# Substitutions in a minibinder against the Reyvirus tail terminator

Target, the tail terminator from Reyvirus: MSPTLAKQLATAQAEVARIERLMASDNYPVGTVVVPDLHADQVVIRKVRMVHDMYSFPSVPTSSYPVWVVQWLDFSCKSFPSLAAAMDSEFRGLDFTVIHEPSLEIPF

Starting minibinder: MIEEKIKKAIYEILKYLKLDDSDPDIKIEKIGNGNYYYVEIEPKGNTATVLVADNTLSILFGDYLFKIKIQ

Structure prediction before any mutation:
């Protein structure tokens, strides 16, 4: 196999693997923390549970669901319905690395 | 005042999460010139980040993001 074709194949295989990881990322539990493979010293991406309308009658929240929050060093943040959406919006084309995956720890 | 509304929202979050077993001491600090606040909640170790936008408090606390409309 030529060196050029071998490089092209490796690039395609890496892109498939990246996409497969993004598709599988829905399976990470709430509390998972990832970083993009660039800018990892500037940002974290956290899977959290979003809760709406805590003040609603009869004072019980109507819904909660998982979202991914991109949080920068200045505490600014954006939420996304999936890690794929977060990566496509803020870190297009990059892969990610899991830096924390929760166990049976009780969150506070 | 916005800090009072933030404190009230934090009390409701603690109640929702069943962490309201004592009188929490809540300290609030505005971050820079934006609409972000940093919140420290005793007993030790509990913190939250609050964004105030569009008549809504977005509160990141533990593994939760709360959206609470400001009255």
């Amino acid at each position: 196999m030529s060196p050029t074709l071998a490089k092209q194949l490796a690039t395609a295989q890496a892109e498939v693997a990246r996409i497969e990881r993004l598709m599988a990322s829905d399976n990470y539990p709430v509390g998972t923390v990832v970083v993009p493979d660039l800018h990892a010293d500037q940002v974290v991406i956290r899977k959290v549970r979003m809760v709406h309308d805590m003040y609603s009658f009869p004072s019980v929240p109507t819904s909660s669901y998982p979202v991914w929050v991109v949080q920068w060093l200045d505490f600014s943040c954006k939420s996304f319905p999936s890690l794929a959406a977060a990566m496509d919006s803020e870190f297009r084309g990059l892969d990610f690395t899991v830096i924390h995956e929760p166990s049976l720890e009780i969150p506070f | 005042m916005i800090e009072e509304k933030i404190k009230k929202a934090i009390y409701e979050i603690l109640k929702y999460l069943k962490l309201d077993d004592s009188d929490p001491d809540i300290k609030i600090e505005k971050i820079g010139n934006g609409n972000y606040y940093y919140v420290e909640i005793e007993p030790k170790g509990n913190t939250a980040t609050v964004l105030v936008a569009d008549n809504t408090l977005s509160i990141l606390f533990g593994d939760y993001l709360f959206k609470i409309k400001i009255q």

All structures and binding effects described here, however plausible, are computed rather than measured.

## F61L+F66M

The predicted effect of F61L+F66M on target engagement is a large reduction relative to the parent sequence, meaning the best design so far. Binder F66, in strand 5, rests against target V51 and M54, while binder F61 has no stable target contact. The candidate cannot be placed reliably on the target, so neither substitution can be singled out, and both are dropped.

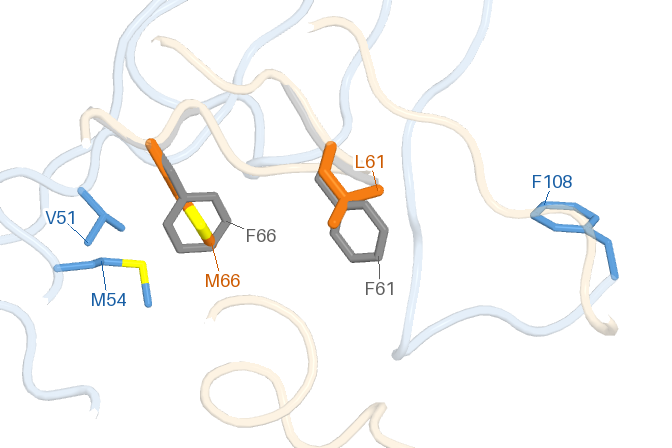
F61L+F66M with target V51, M54 and F108, showing old side chains in gray, new ones in orange and target residues in blue. Each close-up shows one of several predicted models, with close polar atoms joined by dashes; the text goes by what most predictions agree on, which may be fewer bonds.

## L60G+D63G

With L60G+D63G applied, binding is expected to be much weaker. In the parent sequence, L60 in strand 4 meets target V48, and loop residue D63 touches target V30 and pairs backbones with target R49. No dependable binding mode remains, perhaps because the glycines remove packing and loosen the chain. The parent sequence stays.

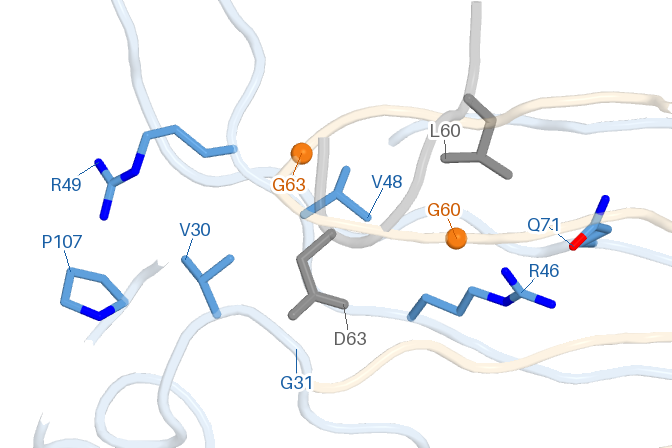
L60G+D63G with target V30, R46, V48 and R49.

## E12S+Y16W+K67N

Following E12S+Y16W+K67N, the modelled complex is less stable. In binder helix 1, S12 gives up packing against target Y55, while W16 keeps the tyrosine's contacts with target M54 and P61. In strand 5, N67 gains a hydrogen bond to target H52 but loses the backbone bond to target D53. The cost cannot be assigned to any one change, and none is kept.

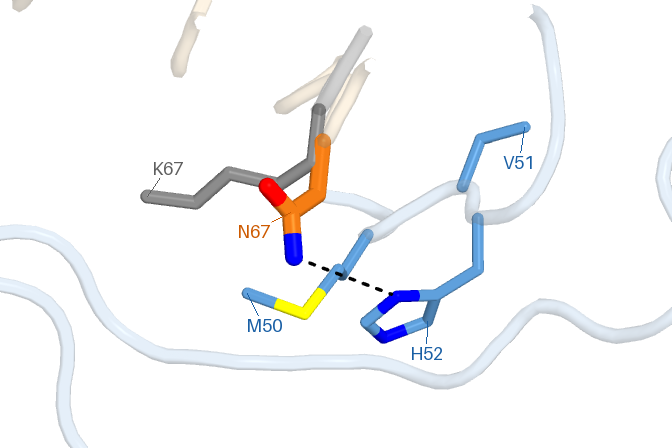
K67N with target M50, V51 and H52.

## E12R+L60V

E12R+L60V sharply reduces predicted target engagement. Binder E12 and L60 originally lie against target Y55 and V48, respectively, but the candidate has no trustworthy pose to compare. Either the charge reversal or the shorter side chain at position 60 could be responsible. Both are discarded.

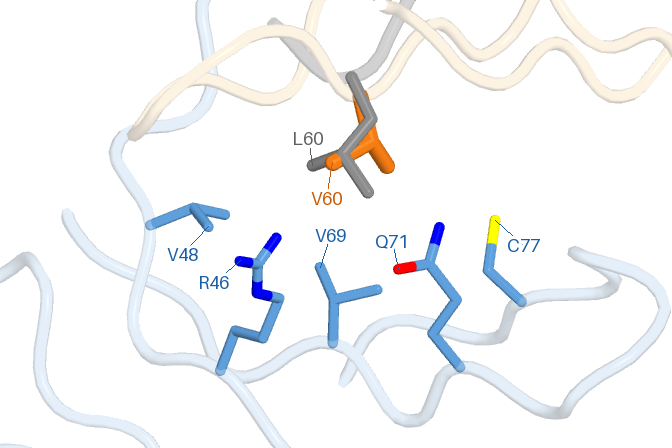
L60V with target R46, V48, V69 and Q71.

## I31F+L60M+F66Y

With I31F+L60M+F66Y applied, computed binding is greatly reduced. The substitutions alter hydrophobic contacts made by binder loop residue I31 with target F75, by L60 with target V48, and by F66 with target V51 and M54. The replacements may fit these surfaces poorly, though the candidate's placement is too uncertain to tell. The parent sequence is unchanged.

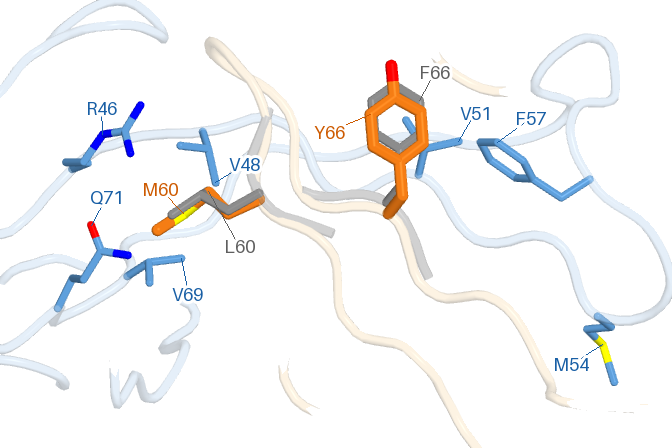
L60M+F66Y with target V48, V51, M54 and V69.

## F66Y+K67Y

Following F66Y+K67Y, the complex is predicted to be far less stable. Both positions lie in binder strand 5, where F66 covers target V51 and M54, and K67 touches target H52 and pairs backbones with target V51 and D53. No reliable pose emerges, and the candidate is set aside. An added hydroxyl beside a nonpolar patch is one possible cause.

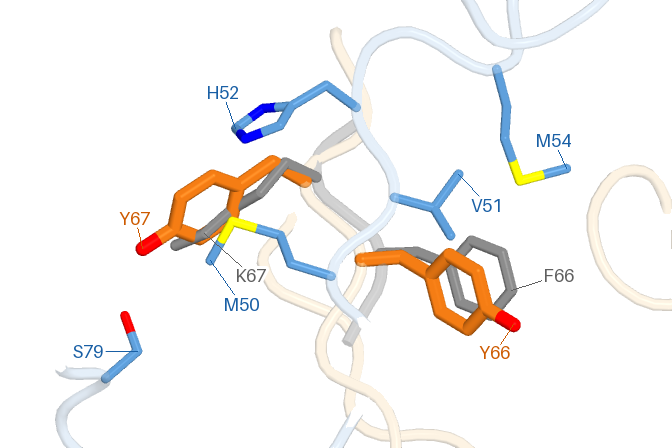
F66Y+K67Y laid onto the parent's pose, with target M50, V51, H52 and M54.

## D63N+K67I

The predicted effect of D63N+K67I on target engagement is an improvement. Binder N63 keeps the backbone bond to target R49 but loses contact with target V30. Binder I67 retains target H52 and V51, loses the backbone bond to target D53, and adds packing against target M50. Isoleucine favors strands and suits a methionine neighbor, which may explain the gain. This candidate becomes the parent sequence.

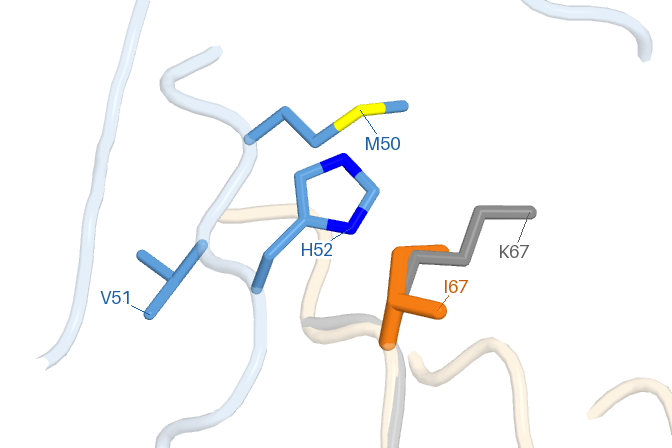
K67I with target M50, V51 and H52.

## T49V+F66V

With T49V+F66V applied, binding is expected to fall steeply. Binder V49, in strand 3, sits more closely against target F75 than the threonine does. However, binder V66 only grazes target V51 and no longer reaches target M54. Helix 1 also loses packing with target M54 and Y55 while picking up P58, suggesting that the phenylalanine ring supports neighboring contacts. Neither substitution is kept.

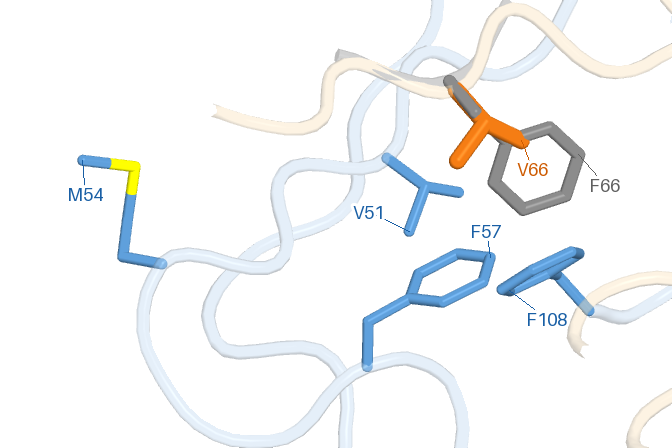
F66V with target V51, M54 and F57.

## E12Q+Y36H+Y64F

Following E12Q+Y36H+Y64F, the modelled complex is about equally stable. Binder Q12 lets go of target Y55, and H36 in strand 2 keeps target S76 but loses target F75 and the hydrogen bond to target C77. Binder F64 meets target R49 and V51 as the tyrosine does, so the hydroxyl seems dispensable. A backbone bond gained between binder I67 and target D53 may offset the losses. The parent sequence stays.

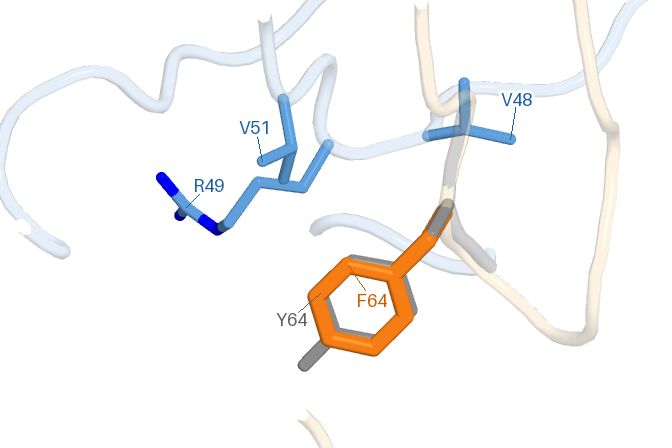
Y64F with target V48, R49 and V51.

## L60V+L65N

L60V+L65N leaves predicted target engagement far below that of the parent sequence. There, binder L60 lightly brushes target R46, V48, V69 and Q71, while L65 in strand 5 pairs backbones with target R49 and V51 and leans on target M50. Asparagine, polar and a poor strand former, could upset that pairing. The candidate finds no convincing pose and is dropped.

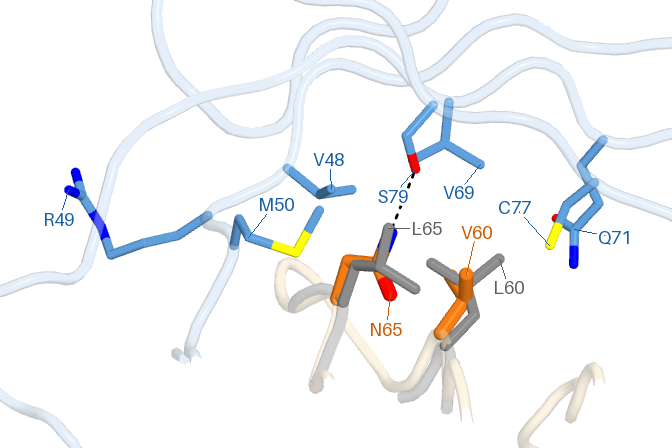
L60V+L65N with target V48, R49, M50 and V69.

## Y36I+L51Q

With Y36I+L51Q applied, predicted binding is enhanced. Binder I36 preserves packing with target F75 and S76 but cannot make the tyrosine's hydrogen bond to the target C77 backbone. Binder Q51 in strand 3, replacing a leucine with no lasting contact, now bonds to that backbone and touches target S76. The pair appears to divide the tyrosine's job between a nonpolar and a polar side chain, and both are carried forward.

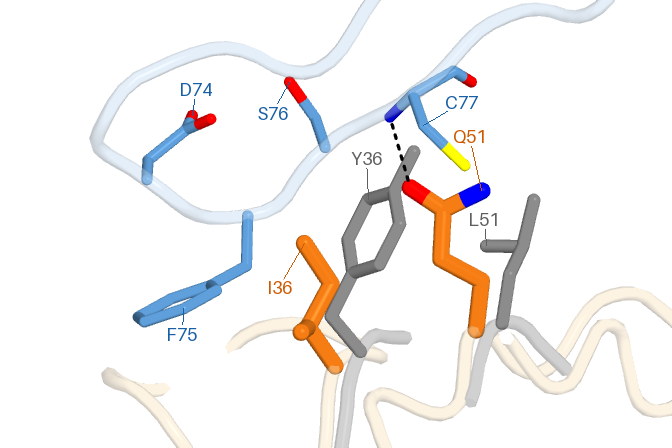
Y36I+L51Q with target D74, F75, S76 and C77.

## Y16W+F66Y+I68V

Following Y16W+F66Y+I68V, the computed complex is less stable. Binder W16 trades target M54 and T62 for target F57. Binder Y66 keeps target V51 but likewise exchanges M54 for F57, while V68 in strand 5 still touches target M54. The enlarged aromatics may fit less well around that methionine. The candidate is not adopted.

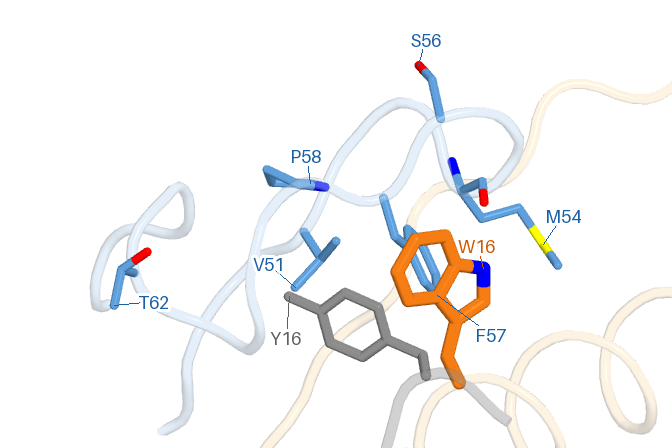
Y16W with target M54, F57 and T62.

## Y38I+T49S+T56I

Y38I+T49S+T56I improves predicted target engagement. Binder I38 in strand 2 and S49 both maintain packing against target F75, and the serine adds a hydrogen bond to target Q71. Binder position 56, in strand 4, has no consistent contact before or after, and binder I31 loses its packing with target F75. The new hydrogen bond is a plausible contributor, though it is not tested alone. All three substitutions join the parent sequence.

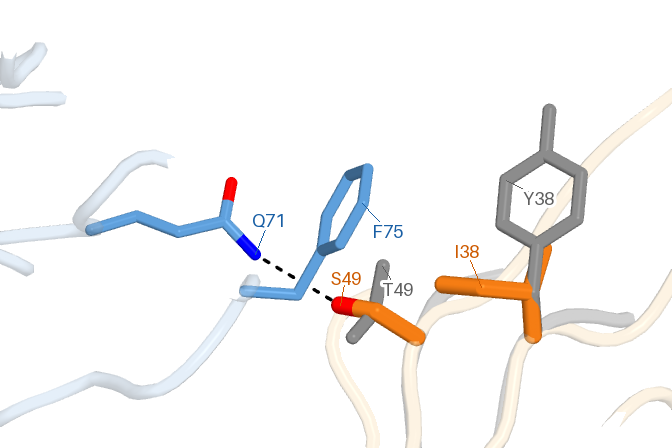
Y38I+T49S with target Q71 and F75.

## I31L+N46R

With I31L+N46R applied, binding is expected to be roughly maintained. Binder L31 reaches target F75, whereas I31 only skims target D74. Binder R46, at a previously unengaged strand 3 position, meets target F108. These added contacts bring no clear benefit, and the parent sequence is retained.

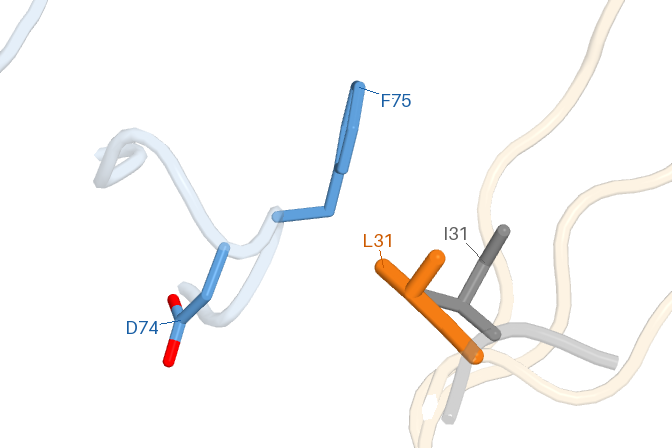
I31L with target D74 and F75.

## E12K+N46R+I70A

Following E12K+N46R+I70A, the complex is predicted to be much less stable. Binder E12, N46 and loop residue I70 have no persistent target contacts in the parent sequence, and the candidate cannot be positioned with confidence, so contacts do not explain the loss. The candidate is discarded.

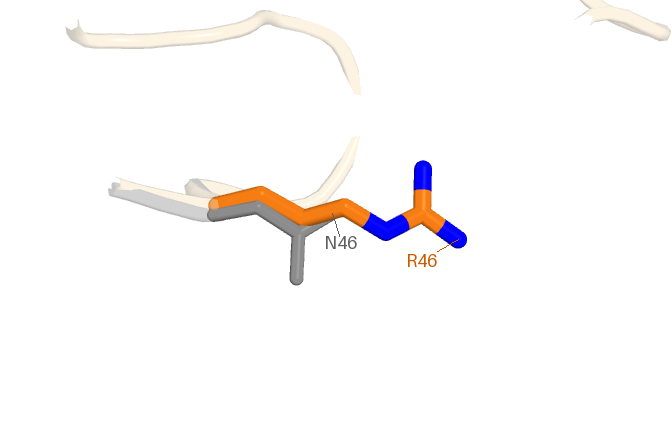
N46R laid onto the parent's pose, with no target residue near enough to draw.

## I13A+I70A

Predicted target engagement with I13A+I70A is comparable to that of the parent sequence, which is kept. In helix 1, A13 makes a glancing contact with target M54 that I13 lacks, and binder position 70 remains unengaged. Binder I31 regains target F75, while L60 loses target V48. Since I70A is tolerated here and N46R alongside I31L, the preceding loss may stem from E12K or from the combination.

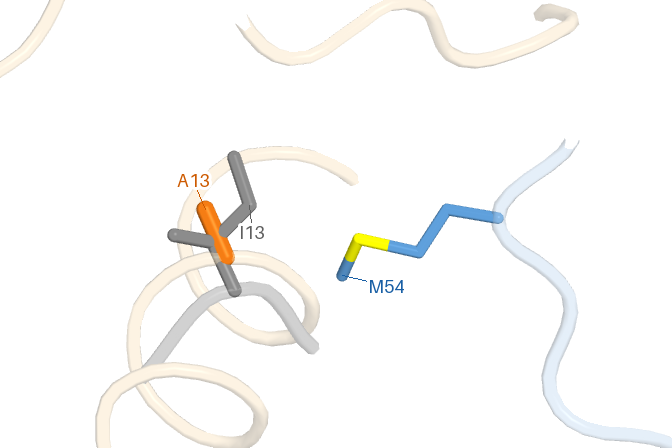
I13A with target M54.

## D63N+K67I+Y36I+L51Q+Y38I+T49S+T56I

The best design overall carries these seven substitutions. It is predicted to bind far better than the starting minibinder, with a confidently modelled interface.

Final sequence: MIEEKIKKAIYEILKYLKLDDSDPDIKIEKIGNGNIYIVEIEPKGNTASVQVADNILSILFGNYLFIIKIQ

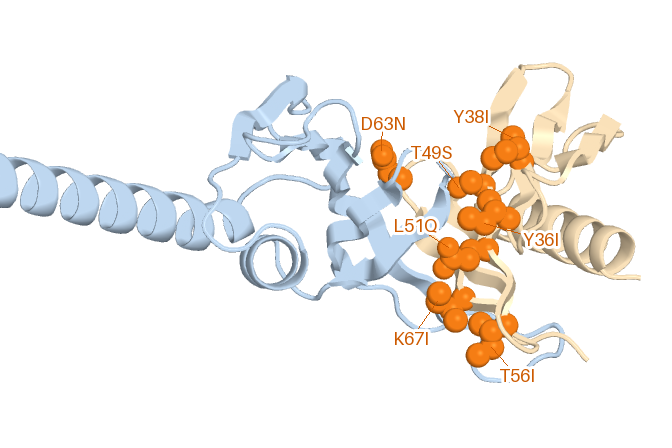
The whole final complex, with the target in pale blue, the binder in pale orange and side chains that differ from the start as orange spheres.

## What this target wants from a binder

The predictions favor a binder strand that pairs with the target backbone at R49, V51 and D53, here through binder N63, L65 and I67, with the G62 backbone bonding to target R46. Hydrophobic, strand-compatible residues at binder positions 65 and 67 cover target M50. Aromatics at binder positions 16, 64 and 66 gather around target V51, and binder L60 lies against target R46 and V48.

At a second patch, the predictions favor isoleucines at binder positions 36 and 38 against target F75. Beside them, polar side chains supply hydrogen bonds, from binder S49 to target Q71 and from binder Q51 to the target C77 backbone.

Every candidate that replaces binder L60 or F66, even conservatively, is predicted to bind worse, as are those carrying Y16W, L65N or a positive charge at binder position 12. These changes are best avoided, although each appears only alongside other substitutions, so its individual cost is an inference.